The target is biotin--[biotin carboxyl-carrier protein] ligase from Chloroflexota.

Target sequence: MNQSTLKKQLAKLNPGGLRYFDSVGSTNDEALAWATEGAKDFSLVVADEQTHGRGRLDRKWFTPKGSAIAMSLILRPSAPMRPHLSRTVGLAALSISDACLTLGLSPKIKWPNDILLGGKKVAGILVETVWSGGEADSLVIGMGINASRESLPPVESLRFPATSLEDELGNSPKREEFIFLTLEALAKWRNQIDGDGFIEAWREKLAFRGEVVQIRAGDDEPISGIIDGLDSDGSLRVRDEHDKIVSVRFGDVSLRPSA

Starting nanobody binder, numbered sequentially rather than by an antibody scheme: EVQLLESGGGLVQPGGSLRLSCAASGFTFDDKHMSWVRQAPGKGPEWVSGIRGRINITYYADSVKGRFTISRDNSKNTLYLQMNSLRAEDTAVYYCARHAIGFITNLLNYEYRGQGTLVTVSS

The predicted pose of the binder on its target:
């Protein structure tokens, strides 16, 4: 994978720009800087290796050379999109899920930002916002996908079971093709982000729906309950021990099955 | 334990200046997106300004742009707000706030805040 092969693969999507790195600190940090410098809508940052890859909750994203997809997409919100920015993680999740479906896999979305294959994490999403005057100027959608087996972190460092596209497919995927499938799906889902069909598609793919889980939001005690679905803003609906619906909005929430 | 301690508030005349400080402890300060949020008497909270961790990007509400400057000193784990050309409508309790990484679509949704420091702008 290199600048030239990616440019050819992505040509018909007409990205606003493309920056490829053999090695970079973080694709999200590069994309945030580029967005501030005036990057066009649908500009993409891709790296073969990240030395300081970021996840939620001060976590590191493991990105060994030649084995993972590390990419960050810059979007400039359109007027219809602006009331629905809370759905942006779902945009990425549905897009990665559609790419998996095209390859014959059966994805689920572990709310808010993980993609599962066979109950194991294959991808993670990190959305960050660039503001101007208190309004979103651009969104940076970071996507890390375990393409080959070598992209998996050491088993002792995992907080949740992990898998790769290679493990689930039985062969090494072409990384440029998966990037294309993901971005093609994203361009289509982006046009639907304001509709009920978008949120319904996201609800349909939720992992652990109807199961007893624990959810931590900030410093509060974990909430134990049954996943009921999603609110229209992408918040997780949880039926607690007192049969009341609690809406969990965002942040450092960690979704886990109850022991 | 995460702690955020605001200081530097006080009484100042319109057109005057103040510099607010926020001492942070109990976490890796360098990595965090930090904000100033204010709450005027009898009003809801209002986001004022933000600064990213790791990269030097700053943000301002339209009401304060050009008058206020947010900065940080990572060697001292300290966040600052330089407030110039103060107006009566800037009177509020000012809070230092720490945000989670990712999913920040509402700037009033933060993980932690301090106890605040009172700024009064009165002629």
């Amino acid at each position: 994978m290199n600048q030239s092969t990616l440019k050819k693969q992505l040509a018909k999507l007409n990205p606003g720009g493309l920056r490829y790195f053999d090695s970079v600190g973080s694709t999200n940090d590069e994309a945030l800087a580029w967005a501030t410098e005036g990057a066009k809508d649908f500009s993409l940052v891709v790296a073969d290796e990240q030395t300081h890859g970021r996840g939620r909750l001060d976590r590191k994203w493991f990105t060994p050379k030649g084995s993972a997809i590390a990419m960050s997409l810059i979007l400039r919100p359109s007027a219809p999109m602006r009331p629905h920015l809370s759905r942006t993680v779902g945009l990425a999740a549905l897009s990665i899920s559609d790419a998996c479906l095209t390859l014959g896999l059966s994805p689920k979305i572990k709310w808010p930002n993980d993609i599962l294959l066979g109950g194991k994490k294959v991808a993670g999403i990190l959305v960050e916002t660039v503001w101007s005057g208190g309004e979103a100027d651009s969104l940076v959608i970071g996507m890390g996908i375990n393409a080959s087996r070598e992209s998996l972190p050491p088993v002792e460092s995992l907080r949740f079971p992990a898998t790769s596209l290679e493990d689930e497919l039985g062969n090494s995927p072409k990384r440029e093709e998966f990037i294309f499938l993901t971005l093609e799906a994203l361009a289509k889902w982006r046009n639907q982000i304001d509709g009920d069909g978008f949120i319904e598609a996201w609800r349909e793919k939720l992992a652990f729906r109807g199961e007893v889980v624990q959810i931590r939001a900030g410093d509060d005690e974990p909430i134990s309950g049954i996943i009921d679905g999603l609110d229209s803003d992408g918040s997780l609906r949880v039926r607690d021990e007192h049969d009341k619906i609690v809406s969990v909005r965002f942040g450092d929430v960690s979704l886990r099955p109850s022991a | 334990e995460v702690q955020l301690l605001e200081s530097g508030g006080g009484l100042v005349q319109p057109g005057g200046s103040l510099r607010l400080s926020c001492a942070a402890s109990g976490f890796t300060f360098d990595d965090k997106h930090m904000s100033w949020v204010r709450q005027a008497p009898g009003k809801g909270p209002e986001w004022v300004s933000g600064i990213r961790g790791r990269i030097n990007i700053t943000y301002y509400a339209d009401s304060v742009k050009g008058r206020f400057t947010i900065s940080r000193d990572n060697s001292k784990n300290t966040l600052y707000l330089q407030m110039n050309s103060l107006r009566a409508e800037d009177t509020a309790v000012y809070y230092c706030a720490r945000h989670a990484i990712g999913f920040i679509t509402n700037l009033l949704n933060y993980e932690y805040r301090g106890q605040g420091t009172l700024v009064t702008v009165s002629s």

Every structure and binding outcome here is a prediction from a modeled, scored interface, not a measurement.

Problem: With the starting nanobody as the template, what does T105->I in CDR3 do?

Solution: The variant ranks worse. Binder T105 rests against target L85, and although isoleucine seems a natural partner for leucine, the variant cannot be placed reliably on the target. The contacts do not explain the loss.

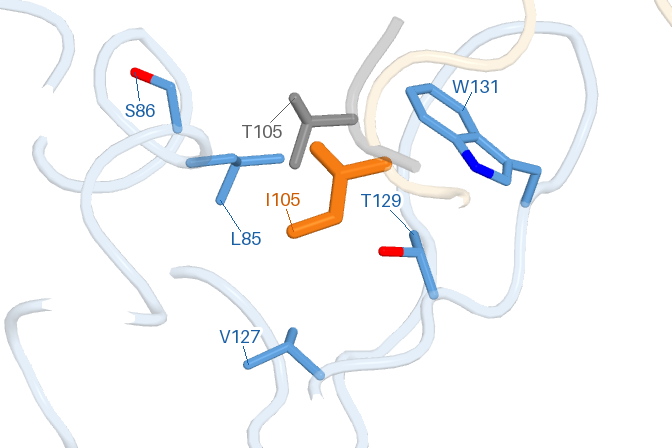
T105->I near target L85, S86 and W131, with the old side chain gray, the new one orange and target residues blue. These views use one predicted model apiece and draw its polar contacts as dashes; the description keeps to bonds found in a majority of the models.

Problem: How does T105->I fare together with L107->P, also in CDR3?

Solution: Predicted affinity rises. Binder I105 keeps the contact with target L85, while P107 lies against target W131, where leucine reached both W131 and G134. Binder R54 also loses its contact with the like-charged target R54. Since I105 alone ranks worse, proline makes the difference in this pairing, perhaps by restricting the loop's shape. Both mutations enter the template.

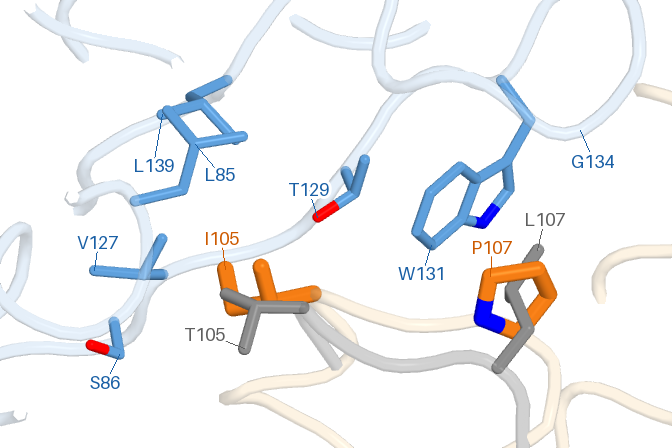
T105->I and L107->P with target L85, W131 and G134.

Problem: What follows from F103->Y and N106->V in CDR3?

Solution: The pair is inferior by the score. Binder F103 sits among target R56, V89 and P112 and shares a backbone hydrogen bond with V127, whereas binder N106 only grazes target W131. The variant has no dependable pose. An added hydroxyl may suit the partly nonpolar surroundings of F103 poorly, but either mutation could be responsible.

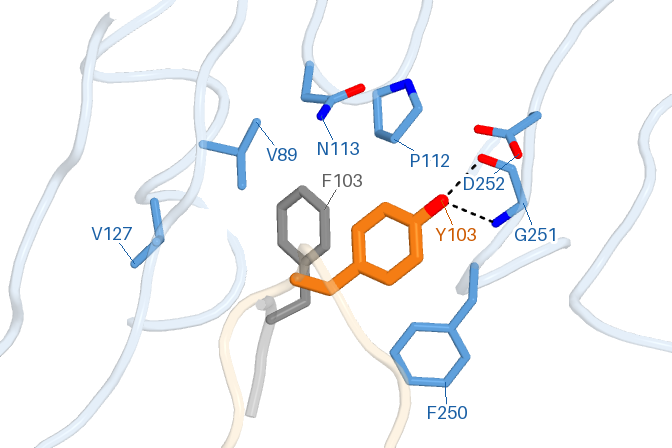
F103->Y among target V89, P112, V127 and F250.

Problem: How does I55->N in CDR2 compare with the template?

Solution: It is predicted to diminish binding. Binder I55 leans on D29 and L32 of a target helix, and with asparagine the binding arrangement becomes uncertain. A polar amide is probably a poor substitute for hydrocarbon against that leucine.

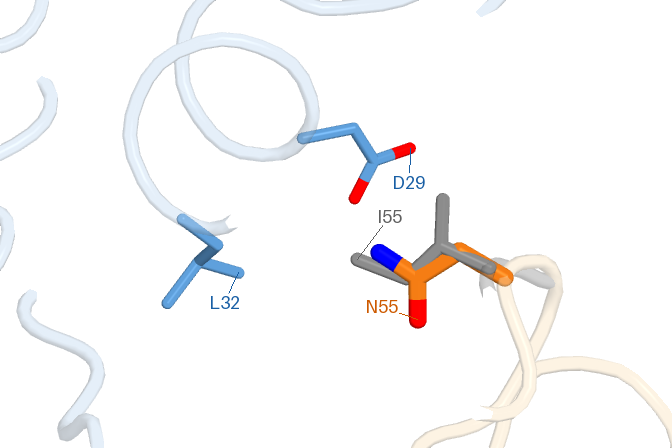
I55->N beside target D29 and L32.

Problem: What happens when CDR3 carries I101->L and P107->D?

Solution: The variant comes out far behind in the prediction. In the template, binder I101 meets target L126 and binder P107 meets target W131; the new contacts cannot be modeled with confidence. Leucine shifts a branch point, while aspartate frees the backbone and brings charge toward an aromatic ring. This variant does not separate the two effects.

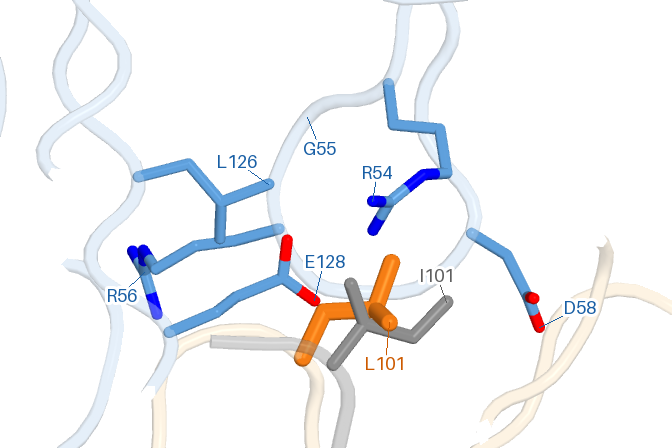
I101->L near target R54, R56 and L126.

Problem: Where does the CDR3 pair I105->T and N106->K rank?

Solution: It ranks far worse. Binder I105 contacts target L85 and binder N106 skims target W131, but no trustworthy complex emerges once both are replaced. Threonine offers less nonpolar surface and lysine adds a long, charged chain. Either may matter, though threonine does reach L85 in the starting design.

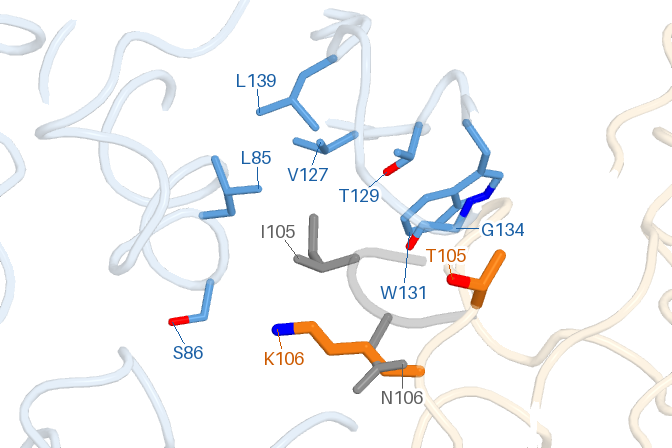
I105->T and N106->K, laid onto the template's pose, near target L85, S86 and W131.

Problem: What is the effect of I57->V in CDR2 with G102->D in CDR3?

Solution: Predicted affinity falls sharply. Binder I57 presses on target L32, and binder G102 lies just within reach of target strand residues L126, V127 and E128. The variant's placement is unresolved. Valine may weaken the helix contact, and aspartate may be repelled by E128, but neither cause is isolated.

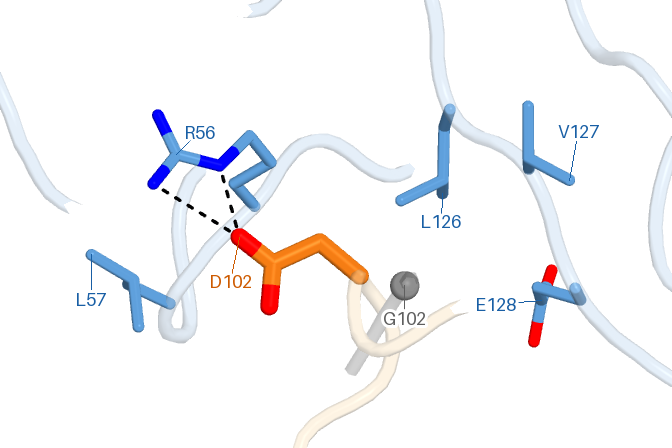
G102->D beside target L126, V127 and E128.

Problem: What does G102->N do on its own?

Solution: This variant is far inferior by the score. It gives no reliable pose to set against the binder glycine's light contact with target L126, V127 and E128. Asparagine is neutral, so a loss here does not require negative charge. The site may be unfavorable for a polar group that must give up its water.

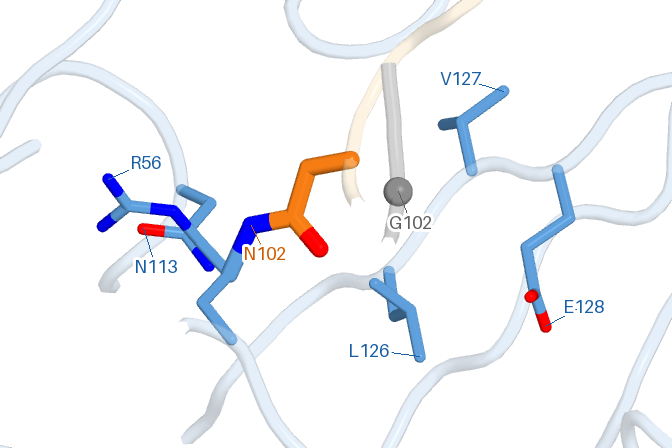
G102->N with target R56, N113 and L126.

Problem: How does the template respond to I101->Y in CDR3?

Solution: The mutation is predicted to diminish binding greatly. Binder I101 fits against target L126, while the tyrosine variant finds no convincing position. A broad, rigid ring with a hydroxyl probably cannot reproduce the fit of a compact, branched side chain.

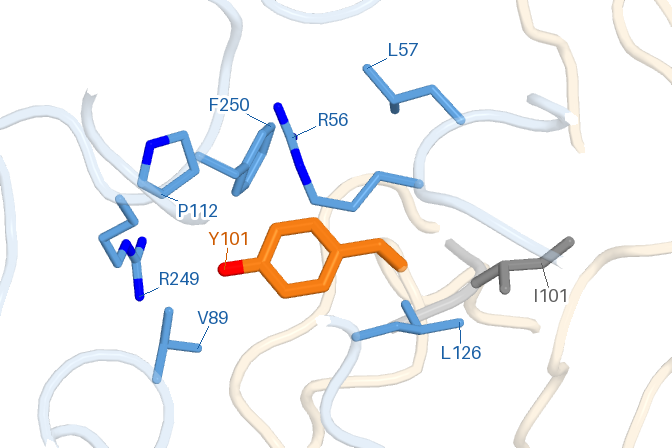
I101->Y near target R56, L126 and F250.

Problem: What comes of H33->L in CDR1?

Solution: The variant comes out far ahead in the prediction. Both the binder's histidine and its replacement lie against target W131, but leucine may offer the indole ring a better nonpolar partner. Elsewhere, binder I101 gains contact with target R54, and the backbone of binder I105 hydrogen-bonds to W131. The gain comes despite binder R54 approaching the like-charged target K60. L33 joins the template.

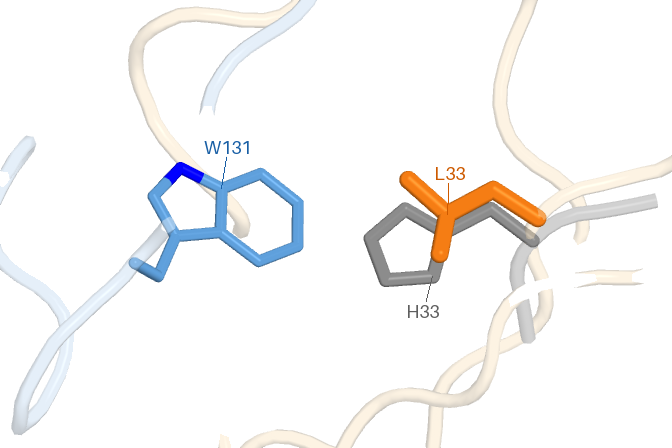
H33->L against target W131.

Problem: How do K32->Y in CDR1 and G102->V in CDR3 perform together?

Solution: They are predicted to boost binding. Binder K32 gives up a salt bridge with target D58, and Y32 only brushes the target. Binder V102, unlike glycine, nestles against target R56, N113, L126 and D252, with its backbone hydrogen-bonding to V127 and D252. Binder F103 and I104 gain packing and a backbone hydrogen bond, respectively, with V127, and binder H99 reaches target W131.

A small nonpolar side chain thus seems to suit position 102 where asparagine does not. The contacts point to valine, although neither mutation is tested alone. Both are carried into the template.

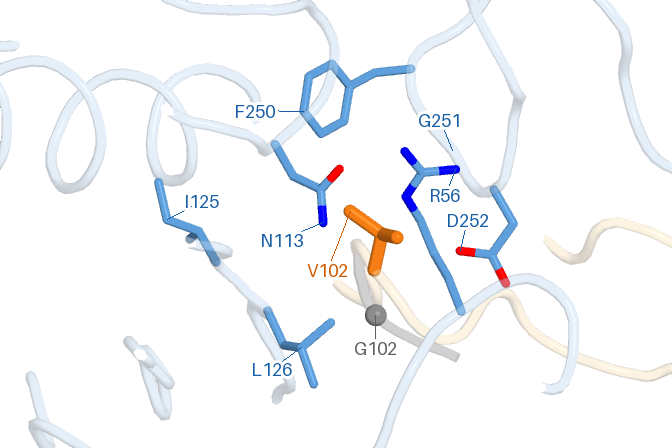
G102->V among target R56, N113, L126 and D252.

Problem: What do A100->P and I105->F in CDR3 do to the ranking?

Solution: The variant ranks far worse. Binder A100 lightly touches target G251 and D252, while proline makes no consistent contact. Binder F105 keeps target L85 and adds S86 and V127, but binder F103 loses those same two partners, and binder I104 loses its backbone bond to V127. The larger ring may displace its neighbors, or proline may distort the loop.

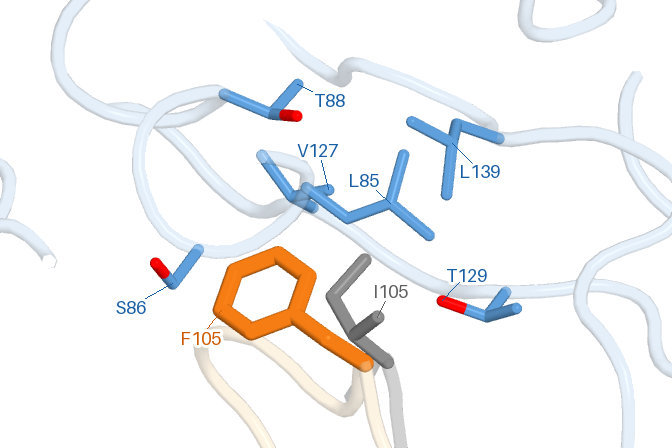
I105->F near target L85, S86 and V127.

Problem: What results from Y59->W in CDR2 combined with V102->Y in CDR3?

Solution: Predicted affinity falls steeply. Binder W59 retains target V130 and W131 and adds a hydrogen bond to the W131 backbone. Binder Y102 keeps target R56, L126 and V127 but trades N113 and D252 for P112, F250 and a hydrogen bond to G251. Binder H99 and I104 lose contact with target W131 and E128, respectively. Extra bulk at either site may cost more than the new hydrogen bonds return.

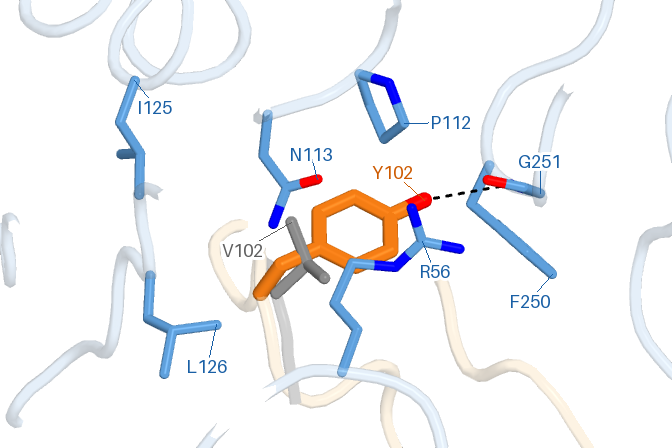
V102->Y among target R56, P112, L126, F250 and G251.

Problem: How does P107->F in CDR3 measure up?

Solution: By the score, it is far inferior. Binder P107 touches both target W131 and G134, whereas phenylalanine keeps only W131. The binder's framework residue W47 loses both partners, and its H99 loses W131. Binder Y112 gains target G218 and D219, but this apparently cannot offset the disturbed packing around the target tryptophan.

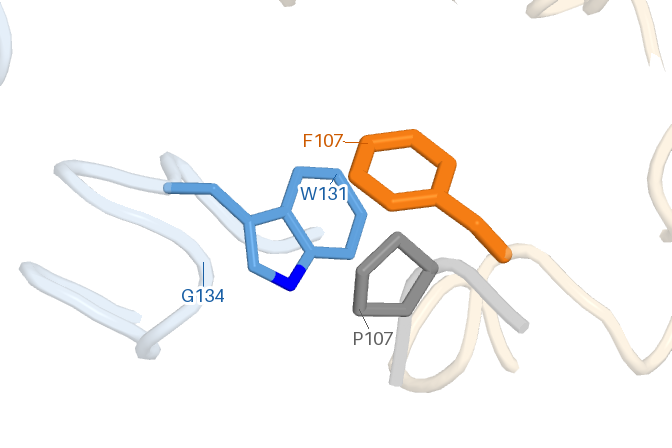
P107->F beside target W131 and G134.

Problem: What does I57->F in CDR2 change?

Solution: It puts the variant far behind in the prediction. Binder F57 meets the same target residues as isoleucine, L32 and A33, so the local contacts alone do not explain the result. Farther away, binder H99, I101 and V102 lose target W131, L126 and R56, respectively. A bulkier group against the helix may shift the nanobody enough to loosen CDR3.

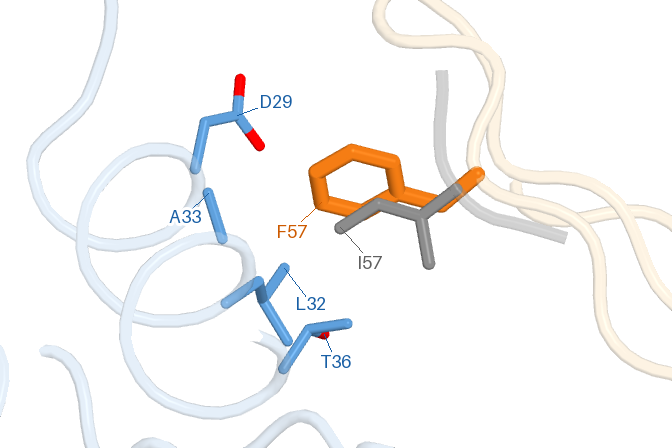
I57->F with target D29, L32, A33 and T36.

Problem: How does P107->D fare as a single mutation?

Solution: It is predicted to diminish binding substantially. Aspartate makes only glancing contact with target W131 and G134, where proline fits closely. Binder W47 again loses both, and binder H99 loses W131. With phenylalanine and aspartate disrupting the same cluster, proline's compact shape and constrained backbone probably both matter. This mutation may also account for much of the loss when paired with I101->L.

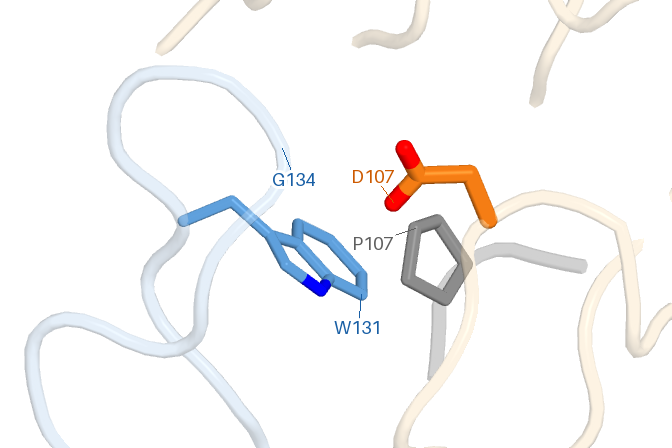
P107->D near target W131 and G134.

The best design overall carries K32->Y, H33->L, G102->V, T105->I and L107->P. It ranks far better than the start, and its interface is modeled with confidence.

Final sequence: EVQLLESGGGLVQPGGSLRLSCAASGFTFDDYLMSWVRQAPGKGPEWVSGIRGRINITYYADSVKGRFTISRDNSKNTLYLQMNSLRAEDTAVYYCARHAIVFIINPLNYEYRGQGTLVTVSS

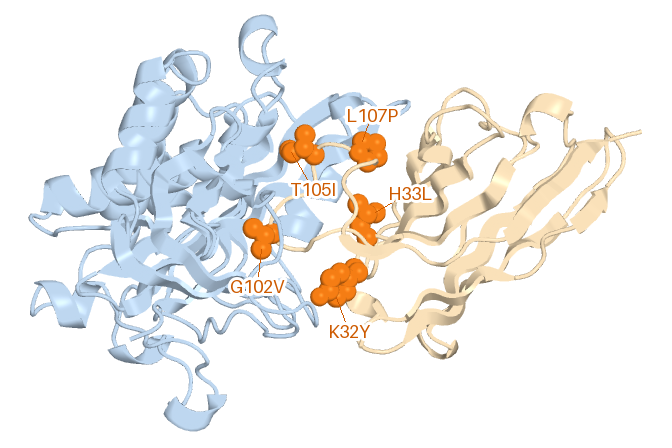
The whole final complex, with the target pale blue, the binder pale orange and side chains that differ from the start as orange spheres.

The predictions favor a binder whose CDR3 runs along a target strand, with the backbones of binder V102 and I104 bonding to target V127, and I104 also to T129. Nonpolar side chains support this pairing: binder I101 and a compact V102 against target L126, aromatic F103 against target V89 and F250, and I105 against target L85, where isoleucine is favored only in company with P107.

Target W131 anchors another patch, surrounded by binder L33, W47, Y59, H99, I104 and P107. Here the predictions prefer leucine to histidine at 33, and proline at 107. On the target helix, L32 is best served by the aliphatic binder residues I55 and I57, while nearby binder R52 forms a salt bridge with target E128.

The predictions argue against asparagine at binder positions 55 and 102, negative charge at 107, and aromatic rings at 57, 101 and 107. Added bulk at 59, 102 and 105 is also suspect, though tested only in paired mutations. Overall, they favor closely fitting nonpolar side chains that preserve both the strand pairing and the cluster around target W131.